# Side-chain swaps on a minibinder for a concanavalin A-like domain

The surface this binder covers is mostly beta strand, bordered by loops. It belongs to an Acidobacteriota protein with a beta-xylosidase C-terminal concanavalin A-like domain, and the target sequence may be just one domain of that protein.

Target: MYQIPMISLQNQNLQNGFLSFKATDSGESVVALRTVSGNYTASTFIKSVSNETVGLSAYSWRGWATGINFDGQKVSVFRRENNKQEIAASADVSASDIYLQMTAKDGEFYQFAYSLDGKNWINLGKPIAAGYIEGARVALTHSGTGKSAKFDWLKIVQN

Starting minibinder, 65 residues: MRTYEIRLREQSDGSIKLTIIREDPGRPAEVFTVTATASRIDEETGNRIIELDLSFEEYEELARR

Structure prediction before any mutation:
């Protein structure tokens, strides 16, 4: 159901609402958005990560994804094919807040990065060849028993 | 180069409010608000999946009408 209020002419207080996920016993929670091209840079800012894994990924089905995850102490790039997940790269990063980034090229190659300040980006791993993920969406994900993480925003720059 | 900033908020009824801020070079930012109610459970994994039926650009186009 679409409902499209137009609010474009006022200095609106852009509400700093957050997307929060409920704790999960198993699996993950996913909010996934379609894009119109395979050439973009997506980034997100996540606050207050504790006892949970948050992520930004190219996501088609529960068994088909590639992305970057953060659990408060480690950031990891993964690929997941048919429910089998492998870690392609990781780094120890102890923080409660993080910026995550995914750059897609031609819907085939995905470069991941993270930042602690939103200005200085650190590439993690090599680009992932994931063109086999048909119909990939940009996804924000959560798993684990924690429920304090807040996704502040998602930015998409079309390339 | 067009840039979208998307703010997402789950509302008490389970819907997702999207606030979409679009920036084009040399133009003032435009703000659009839409509500999406697409949610399902993947029974094989128990994952809660919220799939939005349209892209954020398509939601923007509807808001212009």
């Amino acid at each position: 159901m679409y409902q499209i209020p137009m609010i474009s002419l006022q200095n609106q207080n852009l509400q700093n609402g957050f997307l929060s996920f409920k704790a999960t016993d198993s699996g993950e929670s996913v909010v996934a958005l379609r894009t119109v091209s395979g050439n973009y840079t997506a980034s997100t800012f996540i606050k207050s990560v504790s006892n949970e894994t948050v992520g930004l990924s190219a996501y088609s089905w529960r068994g088909w994804a590639t992305g970057i995850n953060f659990d408060g102490q480690k950031v990891s790039v993964f690929r997941r094919e048919n429910n089998k997940q492998e870690i392609a790269a990781s780094a120890d990063v102890s923080a409660s807040d993080i910026y995550l980034q995914m750059t897609a090229k031609d819907g085939e190659f995905y470069q991941f990065a993270y930042s602690l300040d939103g200005k200085n980006w650190i590439n993690l791993g090599k680009p992932i060849a994931a063109g086999y993920i048909e119909g990939a969406r940009v996804a924000l994900t959560h798993s684990g028993t924690g429920k304090s993480a807040k996704f502040d925003w998602l930015k998409i720059v079309q390339n | 180069m067009r840039t979208y900033e998307i703010r997402l908020r789950e509302q008490s009824d389970g819907s997702i409010k999207l606030t979409i801020i679009r920036e084009d070079p040399g133009r003032p930012a435009e703000v659009f608000t839409v509500t999406a109610t697409a949610s399902r459970i993947d029974e094989e994994t128990g994952n809660r999946i919220i799939e939005l039926d349209l892209s954020f650009e398509e939601y923007e186009e509807l808001a212009r009408r």

The binder's first and fifth strands pair backbone to backbone with the target, and its helix adds side-chain contacts. All structures and outcomes here are computed predictions, with nothing measured in an assay. Every swap is in the binder, and each mutant is built on and compared with the running best.

## R9L

R9, in the first strand, only grazes target F18. How does leucine fare?

Prediction: The mutant scores below the start. The model cannot place it confidently, and so faint an original contact does little to explain why.

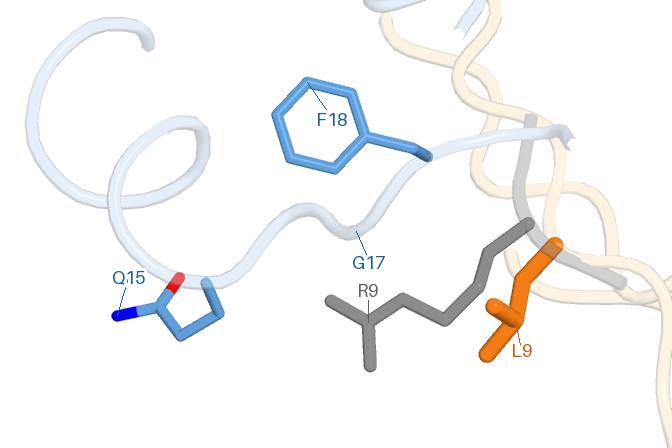
R9L near target Q15, G17 and F18, with the old side chain gray, the new one orange and target residues blue. Dashes in these pictures mark polar contacts in a single prediction; the text goes by what most predictions agree on, which may be fewer bonds.

## Y4F + T33G

Y4 pairs its first-strand backbone with target I156, while T33, in the third strand, has no lasting target contact. What happens when both are trimmed?

Prediction: The pair is expected to hurt, and the pose becomes uncertain. Tyrosine's hydroxyl may matter, or flexible glycine may loosen the binder's sheet.

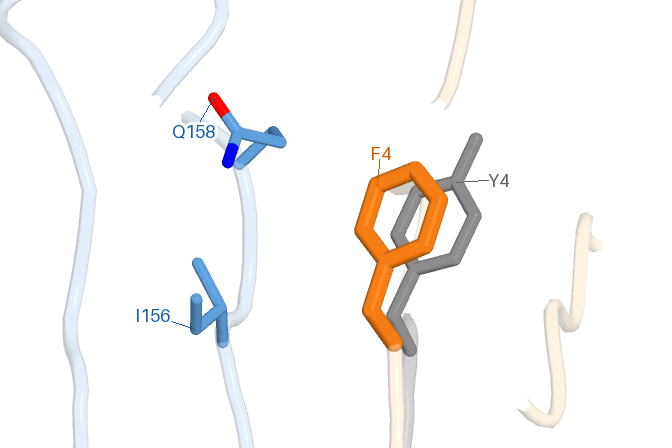
Y4F with target I156 and Q158.

## E10K + L52A

First-strand E10 brushes target F18, L19 and S20. Fifth-strand L52 bonds to the backbone of target A32 and rests against target L33. What do a charge reversal and a shorter side chain do?

Prediction: The mutant ranks worse, with no reliable pose. Lost hydrophobic packing is plausible, but neither swap is isolated.

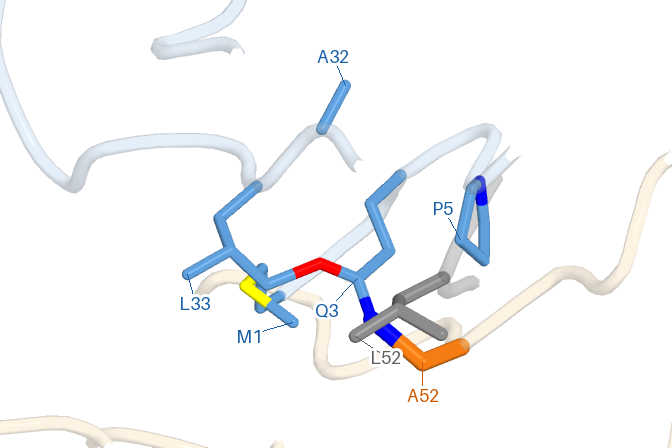
L52A with target M1, Q3, P5, A32 and L33.

## E57L

In the helix, E57 lies against target V36 and hydrogen-bonds to target Q158. Does a nonpolar residue suit this spot?

Prediction: The ranking is about level, so the start stays. Leucine finds no steady partner, but the pose shifts and binder L52 and L54 gain backbone bonds to target R34, perhaps offsetting the loss.

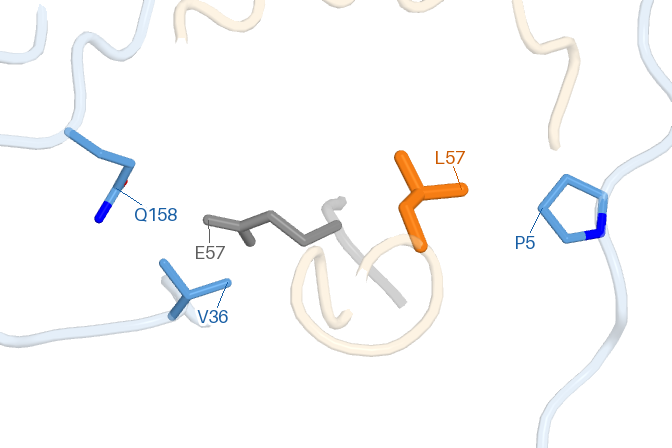
E57L with target P5, V36 and Q158.

## L52P

L52 bonds to target A32 and packs against target L33. What does proline, which has no backbone NH, do here?

Prediction: Little changes in rank, and the swap is not kept. Proline still touches target L33, but the pose moves, losing the A32 bond and binder E58's salt bridge to target R34. The contacts leave this tolerance unexplained.

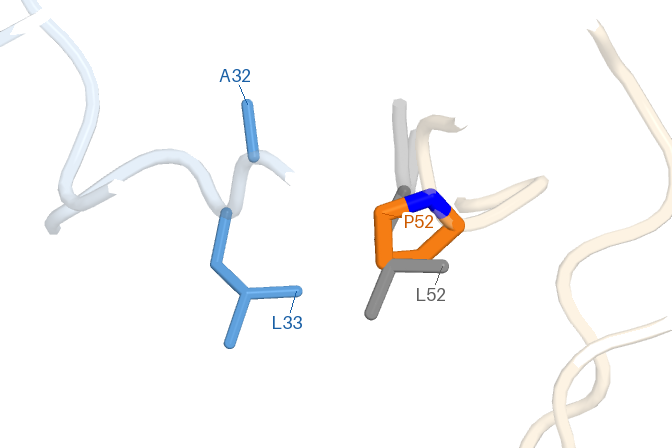
L52P with target A32 and L33.

## E51W

E51, in the fifth strand, barely reaches target A32 and R137. How does a large aromatic compare?

Prediction: The swap is predicted to boost binding and joins the running best. Tryptophan nestles against target A32, Y59, S60, W61 and R137, and binder L52 and D53 gain polar contacts with that arginine. The broad ring probably buries a partly aromatic patch that glutamate leaves uncovered.

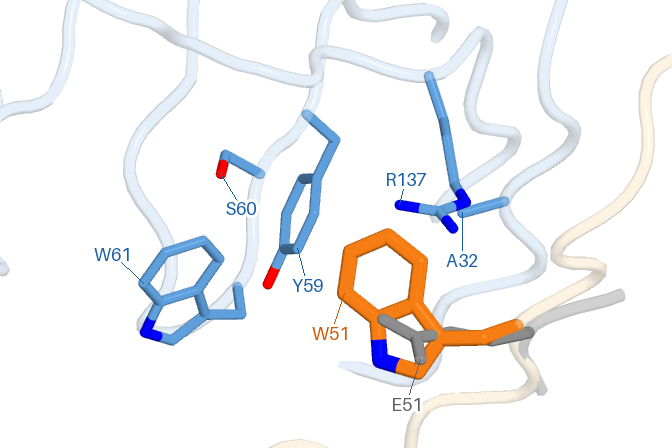
E51W with target A32, Y59, S60, W61 and R137.

## R7T

First-strand R7 now lies against target W153. What about a short, strand-friendly threonine?

Prediction: The predicted effect is negative. Threonine touches target G17 instead, and binder L52 loses its bond to target R137. Arginine's length and charge probably suit the tryptophan ring better.

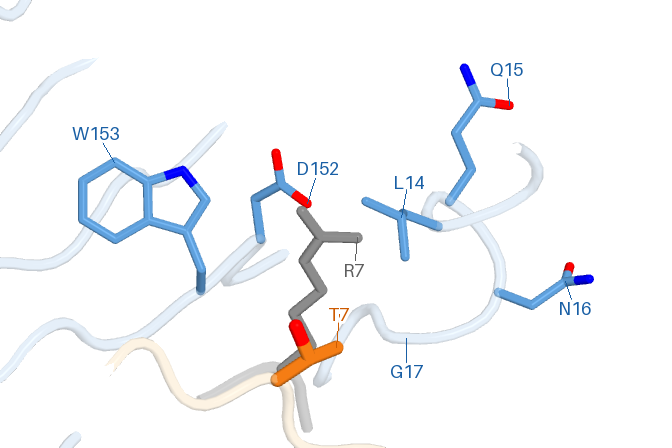
R7T with target L14, Q15, N16, G17, D152 and W153.

## Y4L

Y4 meets target I156 through its backbone. Does the identity of its side chain matter?

Prediction: The mutant scores far below the running best and has no dependable pose. A backbone contact cannot explain that, but tyrosine may support the binder's fold or hold the strand in position.

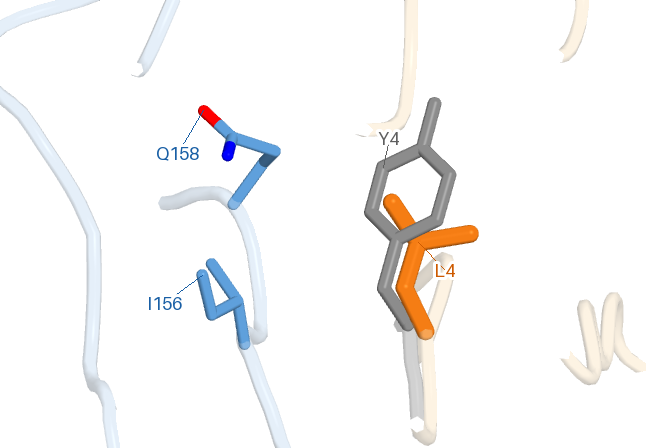
Y4L with target I156 and Q158.

## D42N

Fourth-strand D42, initially salt-bridged to target R62, now hardly touches it. What does removing the charge do?

Prediction: This is expected to help, and it is carried forward. Asparagine packs against target W61 and hydrogen-bonds to its backbone, while binder I49 also reaches the ring. A neutral amide may fit there more comfortably, although binder D53 loses its salt bridge to target R137.

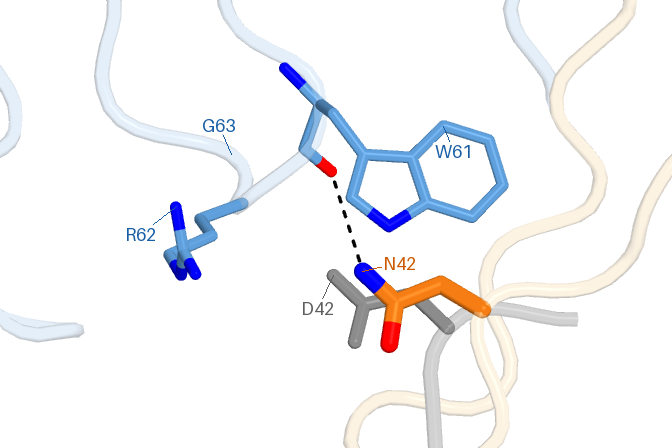
D42N with target W61, R62 and G63.

## I49V

Fifth-strand I49 sits against target V30 and W61. Does one carbon fewer make a difference?

Prediction: The mutant ranks worse. Valine keeps both partners, so the contacts offer no clear cause, though it may fill the space less snugly.

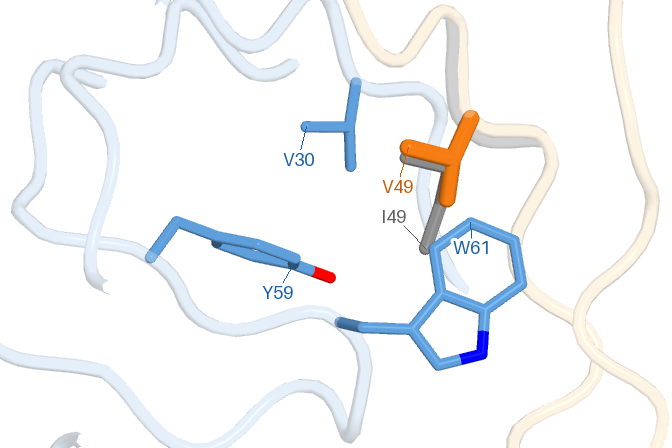
I49V with target V30, Y59 and W61.

## L8P + S55T

First-strand L8 both packs against target L19 and pairs with its backbone. S55, in the loop before the helix, touches target R34. How do proline and threonine do together?

Prediction: The pair is predicted to diminish binding sharply. Proline keeps the L19 contacts and threonine adds target V36, but binder R7 leaves target W153. Proline may strain the strand, though this mutant cannot separate the swaps.

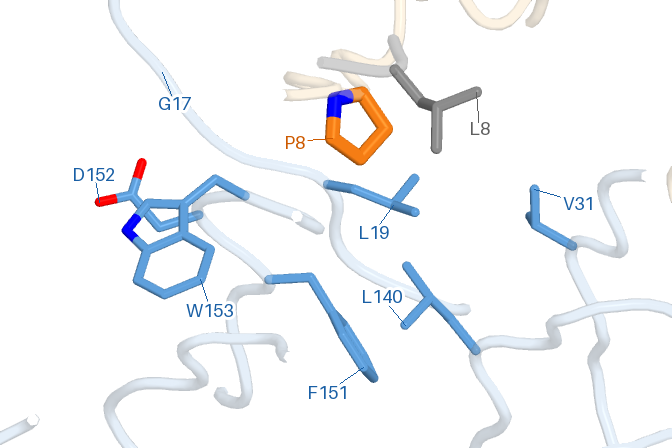
L8P with target G17, L19, V31, L140, F151, D152 and W153.

## E44D

Loop residue E44 has no regular target contact in the running best. What does shortening it do?

Prediction: The effect is roughly neutral, and E44 stays. Aspartate has no steady partner either, as expected for a conservative swap in an unengaged loop.

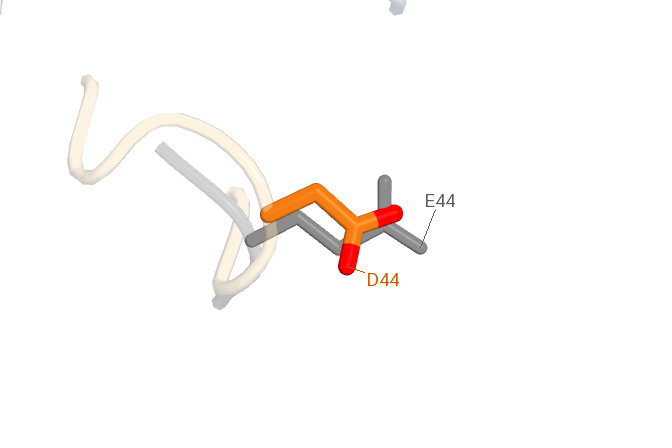
E44D, with no target residue close enough to be drawn.

## N42D + F56L

N42 holds on to target W61, and F56, in the helix, packs against target T35 and I156. What follows from restoring aspartate and replacing the ring with leucine?

Prediction: The mutant scores above the running best and replaces it. D42 has no steady contact, and L56 only skims target R34 and I156. The pose shifts, however, bringing binder I6, I49 and L52 against target I156, Y59 and V31, respectively.

This design differs from the earlier, lower-ranked E51W mutant only by F56L, which points to leucine as useful. Its smaller size may let the strands settle more closely.

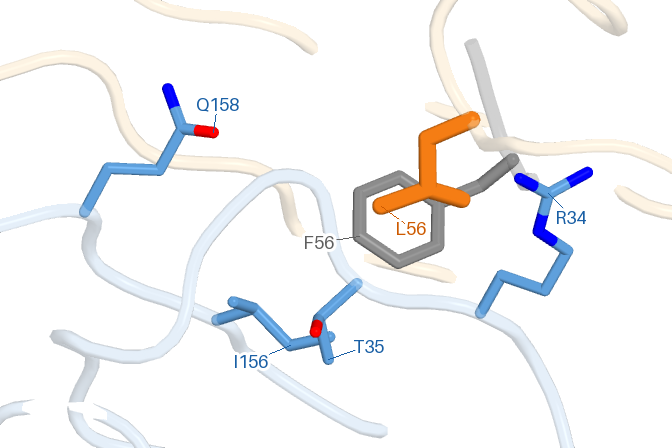
F56L with target R34, T35, I156 and Q158.

## R2F + Y4M

R2, in the N-terminal loop, and Y4 make backbone bonds to target Q158 and I156, respectively. How do two nonpolar replacements fare?

Prediction: The predicted effect is strongly negative. Both bonds survive and phenylalanine packs against target Q158, but the pose moves, undoing the packing of binder I6 on target I156 and binder I49 on target Y59. Given Y4L, losing tyrosine is a suspect, though R2F may contribute.

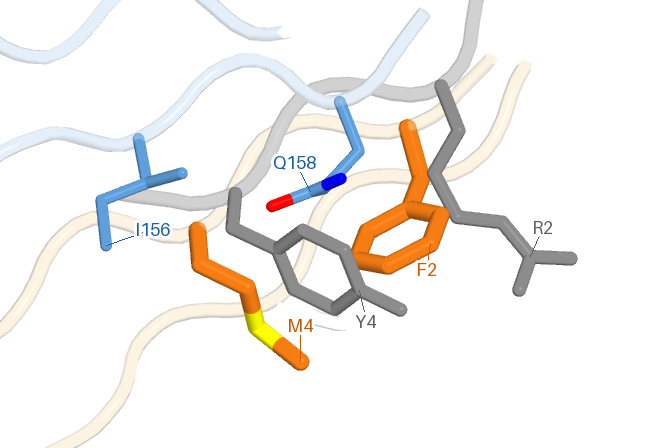
R2F + Y4M with target I156 and Q158.

## E57D

E57 now touches just target V36. Is a shorter acid equivalent?

Prediction: The swap is expected to hurt. Aspartate still meets target V36, but the pose shifts and binder L52 leaves target V31. Aspartate suits helices less than either glutamate or the tolerated leucine, which may be the reason.

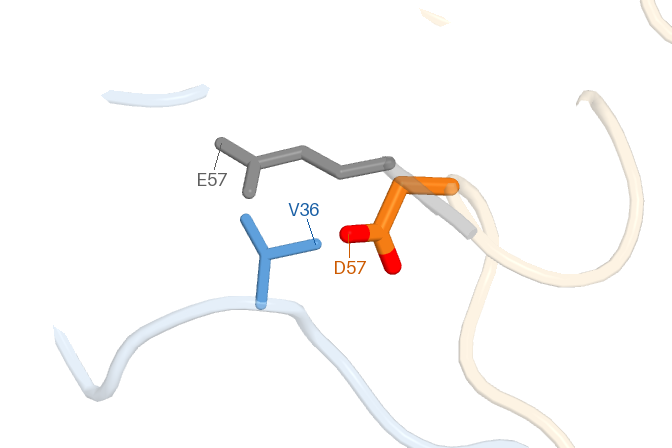
E57D with target V36.

## L8P

L8 still pairs with and packs against target L19. What does proline do by itself?

Prediction: The mutant ranks far worse, so this swap needs no help from S55T to do harm. Proline keeps the L19 contacts and adds a backbone bond to target F18. Yet the pose shifts, and binder I49 and L52 lose contacts with target Y59, V31 and R137. A distorted first strand may unseat the fifth.

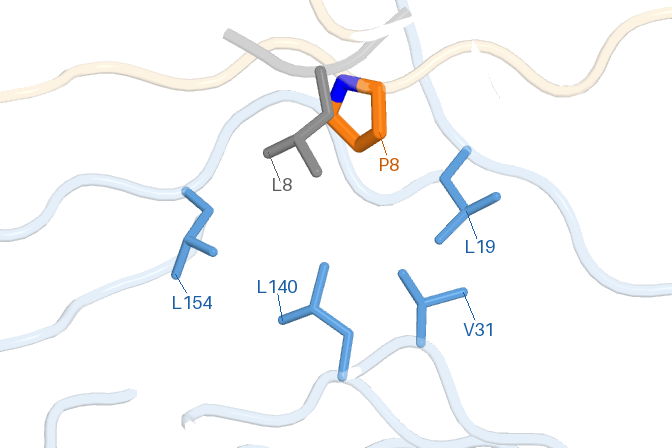
L8P with target L19, V31, L140 and L154.

## E58W

E58, in the helix, forms a salt bridge with target R34. How does tryptophan work here?

Prediction: The mutant scores well below the running best. Tryptophan finds no steady partner, the pose moves, and binder I6 and L52 lose contacts with target I156 and R137. The swap probably trades a useful charge pair for bulk with nowhere to pack.

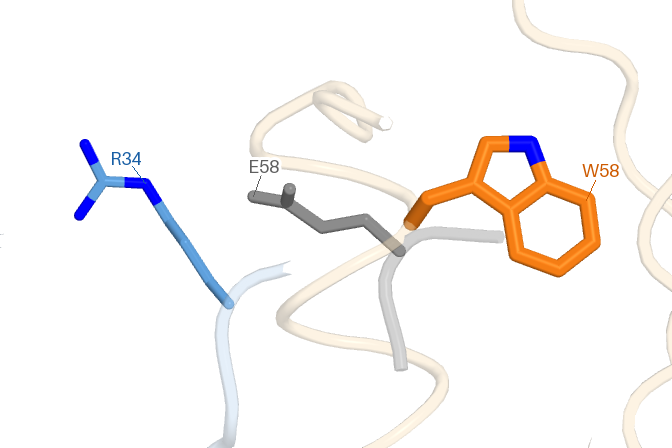
E58W with target R34.

## What this target wants

The best design carries E51W + F56L, with position 42 back at aspartate. It ranks far better than the start, and its predicted interface is confident.

Final sequence: MRTYEIRLREQSDGSIKLTIIREDPGRPAEVFTVTATASRIDEETGNRIIWLDLSLEEYEELARR

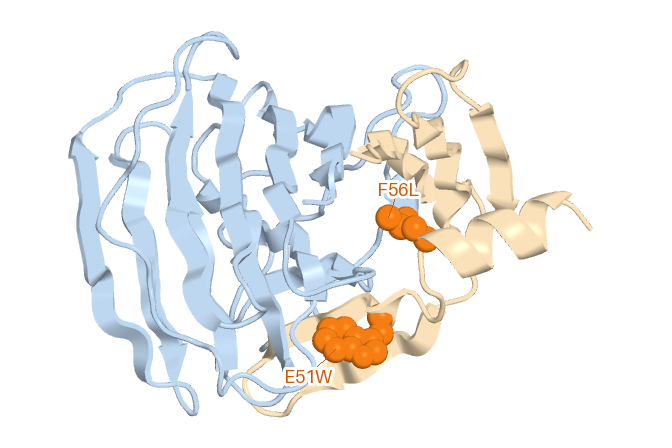
The final complex, with the target pale blue, the binder pale orange, and E51W and F56L as orange spheres.

The predictions favor two stretches of backbone pairing. Binder R2, Y4, I6 and L8 bond to target Q158, I156, L154 and L19, while binder R48, I50 and L52 run along target E28, V30 and A32. Hydrophobic side chains at binder positions 6, 8, 49, 50 and 52 pack alongside these bonds, with isoleucine preferred to valine at 49.

At binder position 51, the predictions favor a large aromatic against target Y59, W61 and R137. They also favor tyrosine at 4, arginine at 7 beside target W153, arginine over leucine at 9, leucine over phenylalanine at 56, and glutamate at 58 to pair with target R34.

The swaps to avoid, by these predictions, are proline at binder position 8, replacements for Y4, aspartate at 57 and tryptophan at 58. Keeping local contacts is no guarantee, since several mutants do so and still rank worse as packing elsewhere gives way.